# Antibody variants against a Paraburkholderia DUF4160 protein

The binder, an antibody Fv, covers a patch of strands and connecting loops on a DUF4160 domain-containing protein from Paraburkholderia. This surface mixes nonpolar side chains, charged groups and exposed backbone. Nothing here is measured: structures and binding effects alike are computational predictions.

Target sequence: MPIIARIDGLIIVIYPHDHTPPHVHVLGPDGEIIYELNCPAGPVSIREVRGYSEREARKLAKRVNELVPFLCSAWKGIHA

Starting design: VH: QVQLVQSGAEVKKPGASVKVSCKAFGYNFFLDWIHWVRQAPGQGLEWVGWIRNVFDSTRYAQKFQGRVTMTRDTSISTAYMELSRLRSDDTAVYYCARANGENRGALDSWGQGTMVTVSS VL: DIQMTQSPSSVSASVGDRVTIACQASQYVSNSLNWYQQRPGKAPQLLIYKASNLQSGVPSRFSGSGSGTDFTLTINSLQPEDFATYYCQQMRNKNVTFGGGTKLEIK

Modelled complex:
């Protein structure tokens, strides 16, 4: 399973077939947001929003930023 | 790649219910969205709703709210759509189709369709 | 719901022609617009995603363009297998809506 973390009822996923630049998919019950990680330190950039508003994506980005070092390490481990 | 195989055609009387299955062969059914789309004879495509398998969450088009239920069984990679209180204008081919984050929510795999005929 | 309006509803054309099909959304959908081809008696197939990206295996004679509310599908140099019905579909909000379809017929 490509599930890397859970945050506030959401799932953070890194797919093995994804290509650079490093990014994560944050999945919700009825939508998703793709963040570019800007490894190694962020902050994340919003690549795509589906089913969520830009405001919601910006709020969630603050939470995802707390995990950037961990997510960047996970990306490297999956795509090494 | 992903293949979606649907249950066979159904003939129903008005007032009955129908349950159509959609079995997925391939990767990551758990993370997929399964959409249901219908097409009445000679008509265009009409979205019925989706289920997001990992969350067991659903969203239905307004016209089907209260009559449709979408479920899934992740242990057998199968999604279901049940439509109740059938009427003649529910006669259509019902398709399941898949989306995931990789395809940006585009429906990149479709089942073969299930004809549901509602007649008295 | 976001309404999707396709034009024309049908078009007759010959092999080798260029055809353009339009799709207009009632609200802003950014590039969250997909195109599908449906041959008679077959399930739809994804042709273009996110307005302009060709799905794997789709011939380069197909192209999509547009953003916001106005989108086009262009087929250069029609082939016999291109005579089908084409649908646009938005995925911007949580609900999905399809256009009414454009039937492309051989002249």
């Amino acid at each position: 399973m490509p599930i890397i973390a859970r945050i506030d009822g959401l799932i953070i996923v890194i797919y093995p077939h994804d290509h650079t630049p490093p990014h994560v998919h944050v999945l919700g019950p009825d939508g998703e947001i793709i963040y570019e990680l800007n490894c190694p330190a962020g902050p994340v950039s919003i690549r795509e929003v589906r089913g969520y508003s830009e405001r919601e994506a910006r709020k969630l980005a603050k939470r995802v930023n707390e995990l950037v070092p961990f997510l960047c390490s996970a990306w490297k481990g999956i795509h090494a | 790649q992903v293949q979606l195989v649907q249950s066979g055609a159904e003939v129903k009387k008005p007032g009955a219910s129908v349950k159509v299955s959609c079995k997925a062969f391939g990767y990551n059914f758990f993370l997929d969205w399964i959409h249901w789309v219908r097409q009445a004879p000679g008509q265009g495509l009409e979205w019925v709703g989706w289920i997001r398998n990992v969350f067991d969450s659903t969203r239905y088009a307004q016209k089907f709210q209260g009559r449709v239920t979408m479920t899934r069984d992740t242990s057998i990679s199968t999604a279901y759509m049940e439509l109740s209180r059938l009427r003649s204008d529910d006669t259509a081919v019902y398709y399941c189709a898949r989306a995931n984050g990789e395809n940006r929510g585009a429906l990149d795999s479709w089942g073969q369709g299930t004809m549901v005929t509602v007649s008295s | 719901d976001i309404q999707m309006t396709q034009s024309p509803s049908s078009v007759s054309a010959s092999v080798g022609d260029r055809v353009t099909i339009a799709c207009q959304a009632s609200q802003y959908v950014s590039n969250s617009l997909n195109w599908y081809q449906q041959r008679p008696g077959k399930a739809p197939q994804l042709l273009i995603y996110k307005a302009s990206n060709l799905q794997s295996g789709v011939p380069s004679r197909f192209s999509g363009s547009g953003s916001g509310t106005d989108f086009t599908l262009t087929i250069n140099s029609l082939q016999p297998e291109d005579f089908a019905t084409y649908y646009c579909q938005q995925m911007r909000n949580k609900n999905v809506t399809f256009g009414g379809g454009t039937k492309l017929e051989i002249k």

Binder residues are marked HC (heavy chain) or LC (light chain) and numbered sequentially along each chain. Each round modifies the running best, initially the starting design, and is compared with it.

## 1. HC Leu31→Val

HC Leu31→Val is predicted to impair binding. The CDR-H1 leucine rests against target Pro2 and Ile3, whereas the variant cannot be placed reliably on the target. The shorter valine may not reach this nonpolar spot, and leucine stays.

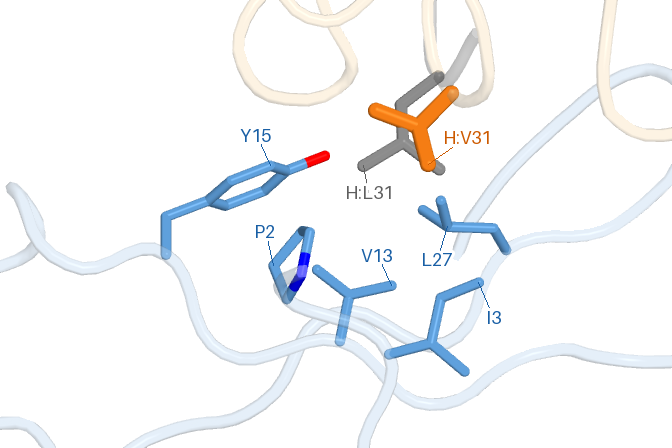
HC Leu31→Val near target Pro2 and Ile3, with the old side chain gray, the new one orange and target residues blue. Dashes in these pictures mark polar contacts in a single prediction; a bond that most other predictions lack is treated as absent in the text.

## 2. HC Leu31→Gln and HC Gly101→Lys

Combining HC Leu31→Gln with HC Gly101→Lys is expected to disfavor complex formation. Polar glutamine replaces the leucine against target Pro2 and Ile3, while lysine adds bulk and charge where the CDR-H3 glycine grazes target Tyr15, His25 and Glu32. No dependable bound structure emerges to show which swap matters, and both are dropped.

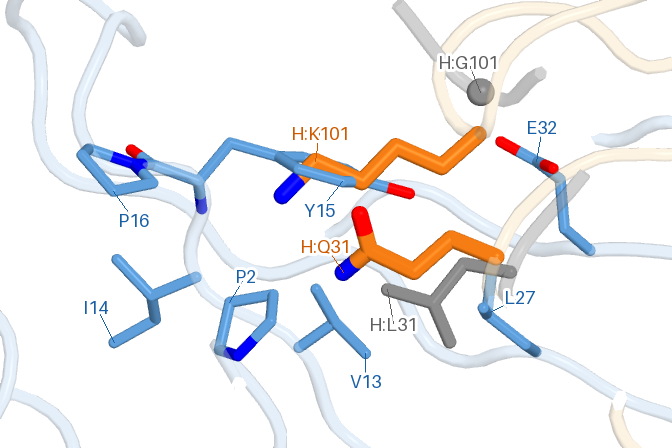
HC Leu31→Gln and HC Gly101→Lys, overlaid on the earlier design's pose near target Pro2, Tyr15 and Glu32.

## 3. HC Trp33→Ser

The HC Trp33→Ser variant loses predicted affinity. The CDR-H1 tryptophan lies against target Asp30 and Gly31, and with serine the binding arrangement becomes uncertain. So small a side chain probably cannot stand in for the broad ring, which is retained.

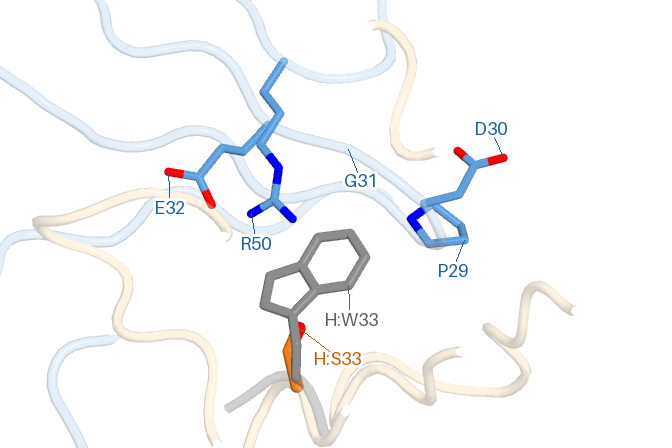
HC Trp33→Ser, overlaid on the earlier design's pose near target Asp30 and Gly31.

## 4. HC Arg52→Phe

The HC Arg52→Phe variant's affinity is estimated to be far higher than that of the running best. The CDR-H2 arginine touches target Leu27, hydrogen-bonds to the backbone of target Gly28 and Gly31, and forms a salt bridge with target Glu32. Phenylalanine simply lies against target Leu27 and Gly28, and HC Trp33 loses contact with target Asp30.

A rigid nonpolar ring may suit this strand because burying it sheds water more cheaply than burying a charge does. The swap carries forward.

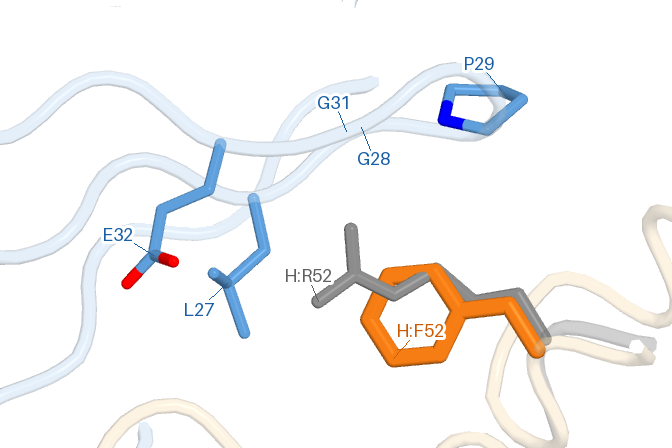
HC Arg52→Phe beside target Leu27, Gly28, Gly31 and Glu32.

## 5. LC Ser32→Leu and LC Asn93→Phe

Predicted binding after LC Ser32→Leu and LC Asn93→Phe: improved. Neither original residue holds a steady contact. The CDR-L1 leucine now meets target Glu48 and Arg50, plausibly along their hydrocarbon stems, while the CDR-L3 phenylalanine brushes target Gly51. Neighboring LC Arg92 gains hydrogen bonds to the backbone of target Gly51 and Tyr52. Both swaps are kept, though their separate contributions are unknown.

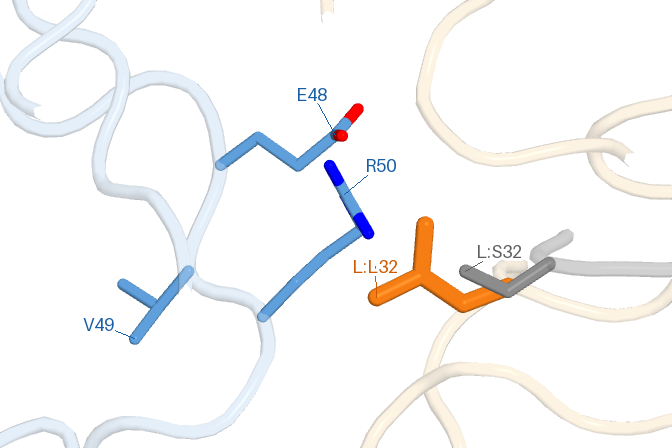
LC Ser32→Leu beside target Glu48, Val49 and Arg50.

## 6. HC Gly101→Tyr and HC Glu102→Ile

The mutant with HC Gly101→Tyr and HC Glu102→Ile looks like a step backward in the predictions. Tyrosine settles against target Tyr15 and His17, but isoleucine gives up the glutamate's contact with target Tyr15, and HC Trp50 leaves target Asp30. These losses may outweigh the added ring, and neither swap is kept.

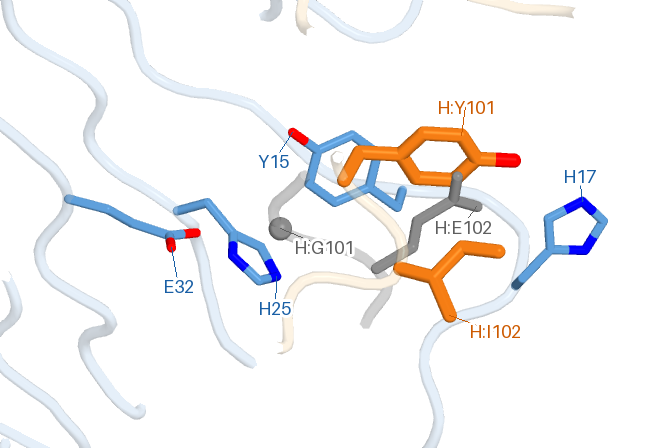
HC Gly101→Tyr and HC Glu102→Ile near target Tyr15, His17 and His25.

## 7. LC Lys94→Thr

LC Lys94→Thr impairs modelled binding. Threonine still touches target Asp30 and Gly51 but cannot reproduce the lysine's salt bridge to that aspartate. HC Trp50 also loses target Asp30, and LC Arg92 loses its bond to the target Tyr52 backbone. A long, positive side chain seems better suited to this acidic loop, and lysine stays.

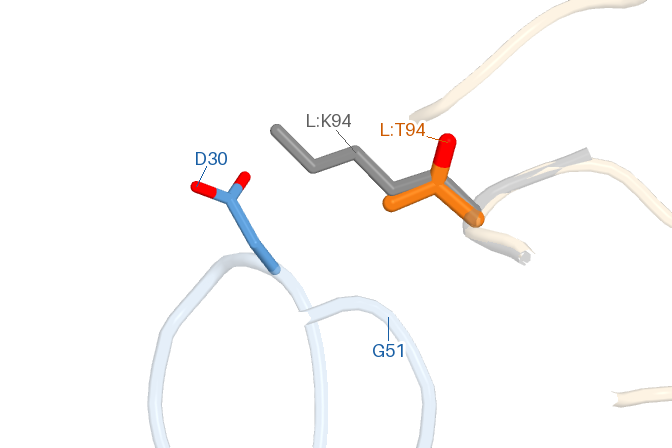
LC Lys94→Thr beside target Asp30 and Gly51.

## 8. HC Phe55→Ser

HC Phe55→Ser is expected to strongly disfavor complex formation. The CDR-H2 phenylalanine spans target Ile11, Leu27, Gly28 and Pro29. Serine only skims the proline, and HC Ser57 loses its hydrogen bond to that residue's backbone. New contacts from HC Leu31 and HC Trp33 apparently cannot compensate for uncovering this nonpolar patch, and the swap is dropped.

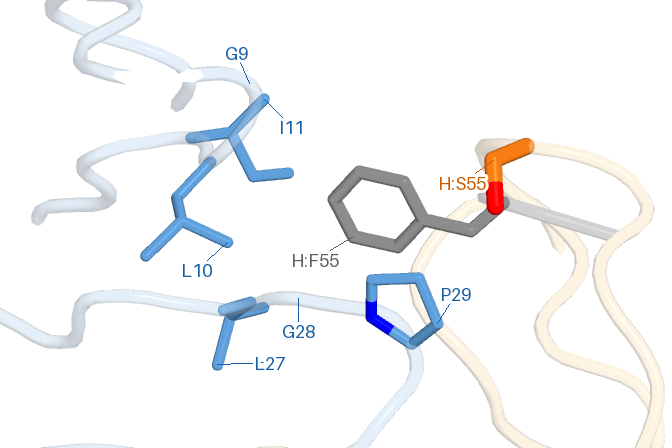
HC Phe55→Ser near target Ile11, Leu27, Gly28 and Pro29.

## 9. HC Phe55→Val

The HC Phe55→Val variant loses a great deal of predicted affinity. Valine just grazes target Gly9 and Pro29. The HC Ser57 bond disappears again, along with contacts from HC Trp50 and LC Met91, although gains elsewhere include a salt bridge from HC Arg59 to target Asp30. Nonpolar character without the ring's reach seems insufficient, and phenylalanine stays.

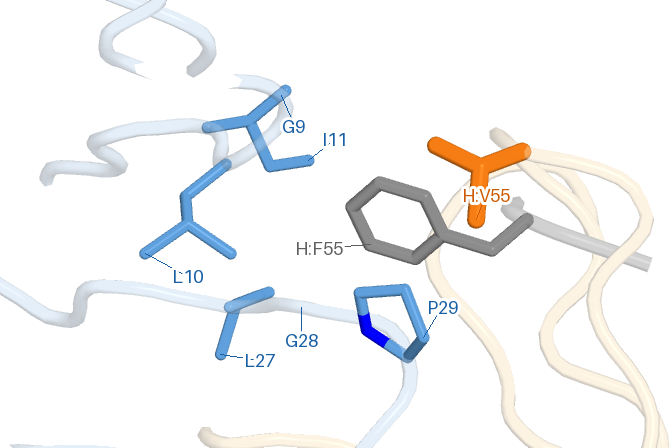
HC Phe55→Val near target Gly9, Ile11 and Pro29.

## 10. HC Phe52→Thr and HC Arg104→Glu

With HC Phe52→Thr and HC Arg104→Glu, affinity is estimated to be far lower than that of the running best. Reversing the CDR-H3 charge could in principle relieve repulsion from target Arg47, but threonine removes the ring covering target Leu27 and Gly28. The variant has no trustworthy placement, leaving the cause unresolved, and is discarded.

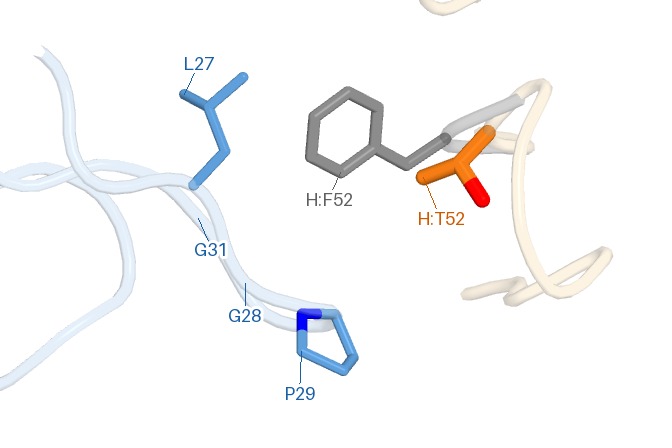
HC Phe52→Thr, overlaid on the earlier design's pose near target Leu27 and Gly28.

## 11. HC Phe30→Leu and HC Gly101→Phe

Computed binding after HC Phe30→Leu and HC Gly101→Phe: reduced. Leucine reaches target Met1 from a previously unengaged position. The new phenylalanine presses on target Tyr15 and His25, while HC Glu102 loses that tyrosine. As in round 6, a ring at HC 101 may compete with its neighbor, though neither round isolates it. The pair is dropped.

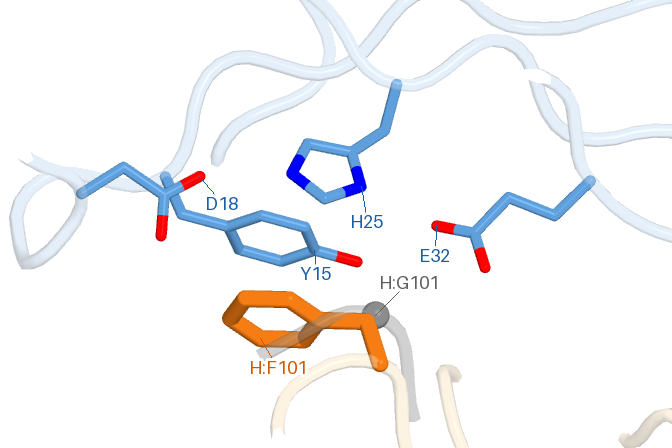
HC Gly101→Phe beside target Tyr15 and His25.

## 12. HC Phe55→Asn

The HC Phe55→Asn mutant looks like a large step backward in predicted binding. Of the patch the ring covers, asparagine only brushes target Pro29, and the HC Ser57 bond is lost once more. Despite added contacts from HC Leu31, HC Trp33 and HC Trp50, a smaller side chain again appears inadequate. The running best stands.

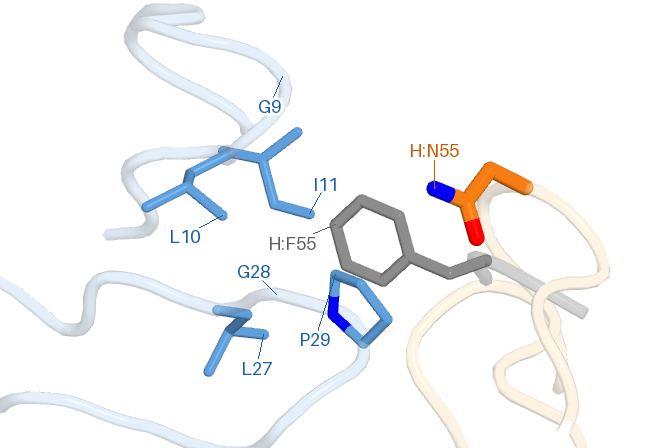
HC Phe55→Asn near target Ile11, Leu27 and Pro29.

## 13. HC Phe52→Tyr and LC Leu32→Tyr

Together, HC Phe52→Tyr and LC Leu32→Tyr are predicted to impair binding severely. Both tyrosines preserve the earlier packing, with the HC ring adding target Pro29 and the LC residue hydrogen-bonding to the target Val49 backbone. HC Arg104 gains a salt bridge with target Glu48, while HC Trp50 loses target Asp30. The contacts do not explain so large a decline, and neither swap is kept.

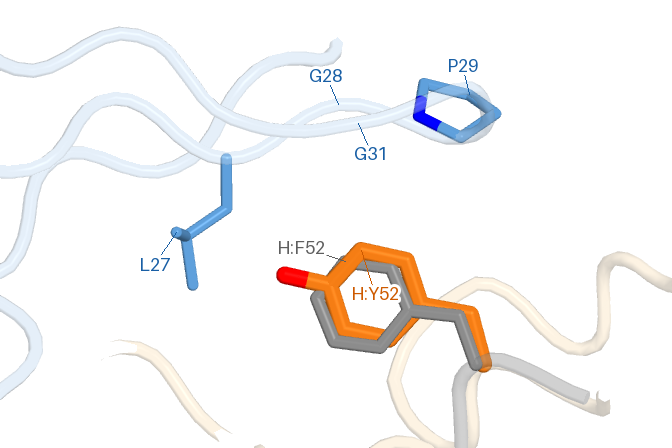
HC Phe52→Tyr beside target Leu27, Gly28 and Pro29.

## 14. LC Phe93→Tyr

LC Phe93→Tyr is expected to favor complex formation. Either ring makes only glancing contact with target Gly51, so local contacts offer no explanation. Elsewhere, HC Arg104 no longer sits close to target Arg47, which may ease repulsion. This variant becomes the running best.

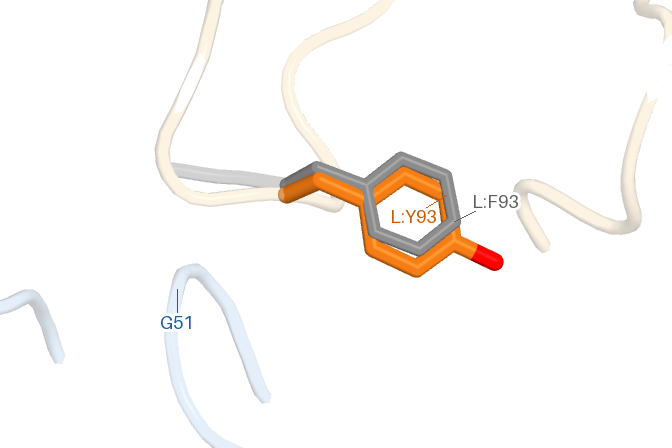
LC Phe93→Tyr near target Gly51.

## 15. LC Arg92→Asn

The LC Arg92→Asn variant suffers a large loss of predicted affinity. Arginine rests on target Val49 and hydrogen-bonds to the backbone of target Gly51 and Tyr52, whereas asparagine makes no lasting contact. LC Met91 also loses target Arg50, and LC Lys94 its packing against target Asp30. Arginine may therefore position CDR-L3 as a whole, and it stays.

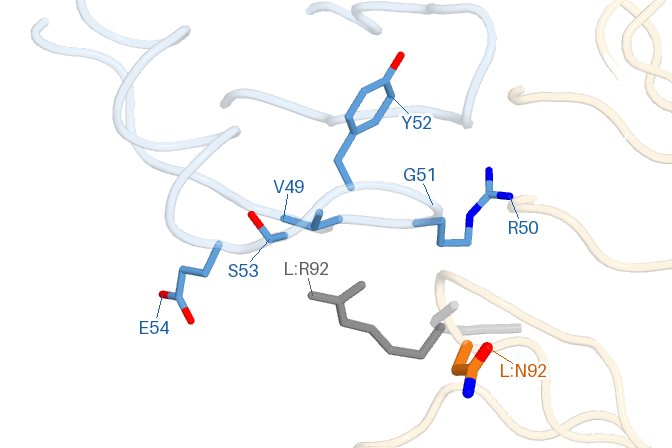
LC Arg92→Asn near target Val49, Gly51 and Tyr52.

## 16. HC Ala99→Tyr and LC Met91→Asp

With HC Ala99→Tyr and LC Met91→Asp, affinity is estimated to be higher than that of the running best. Where alanine has no stable contact, the CDR-H3 tyrosine lies against target Arg50 and hydrogen-bonds to it and to target Glu32. Aspartate replaces methionine's packing on the same arginine with a salt bridge, and HC Glu102 gains packing and hydrogen bonds with target His17.

Giving target Arg50 polar partners from both chains plausibly helps, though neither swap is tested alone. Both carry forward.

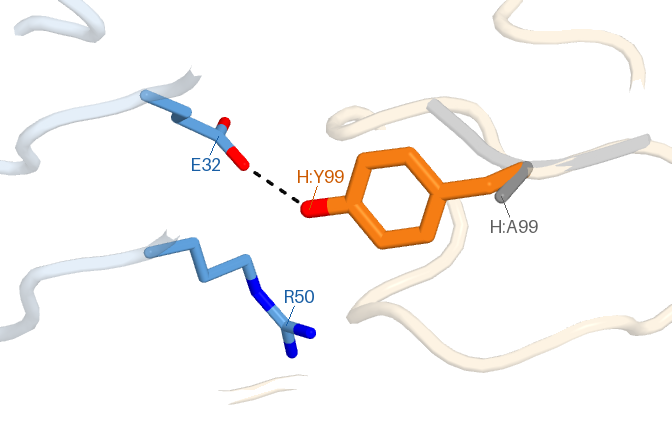
HC Ala99→Tyr beside target Glu32 and Arg50.

## The overall best design

The round 16 design is predicted to bind far better than the start. It carries HC Arg52→Phe, HC Ala99→Tyr, LC Ser32→Leu, LC Met91→Asp and LC Asn93→Tyr.

Final design: VH: QVQLVQSGAEVKKPGASVKVSCKAFGYNFFLDWIHWVRQAPGQGLEWVGWIFNVFDSTRYAQKFQGRVTMTRDTSISTAYMELSRLRSDDTAVYYCARYNGENRGALDSWGQGTMVTVSS VL: DIQMTQSPSSVSASVGDRVTIACQASQYVSNLLNWYQQRPGKAPQLLIYKASNLQSGVPSRFSGSGSGTDFTLTINSLQPEDFATYYCQQDRYKNVTFGGGTKLEIK

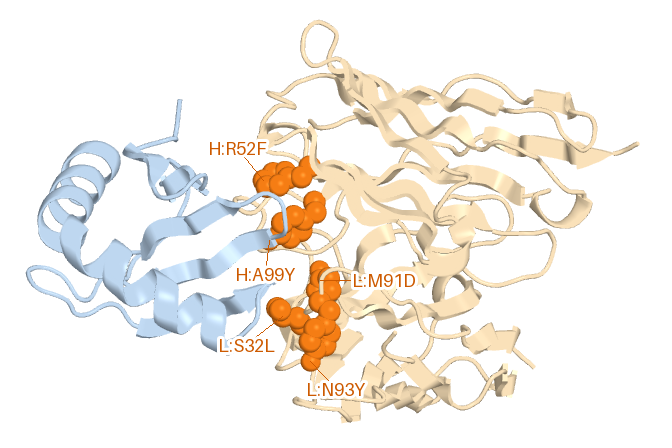
The final complex, with the target pale blue, the binder pale orange and side chains that differ from the start as orange spheres.

## What this target wants from a binder

The predictions favor nonpolar rings over the patch formed by target Ile11, Leu27, Gly28 and Pro29, supplied by HC Phe52 and HC Phe55. Nearby, they prefer leucine at HC 31 and tryptophan at HC 33.

Around target Arg50, they favor LC Leu32 for packing, HC Tyr99 for hydrogen bonds and LC Asp91 for opposite charge, each introduced as part of a pair. CDR-L3 does best with LC Arg92 along the target backbone, LC Tyr93 beside it and LC Lys94 against target Asp30, although the lysine's salt bridge is absent from the final model.

The predictions argue against shrinking HC Phe55, HC Trp33, HC Leu31, LC Arg92 or LC Lys94. Paired swaps also suggest avoiding bulk at HC 101 and simultaneous tyrosines at HC 52 and LC 32, where extra contacts come with weaker predicted binding.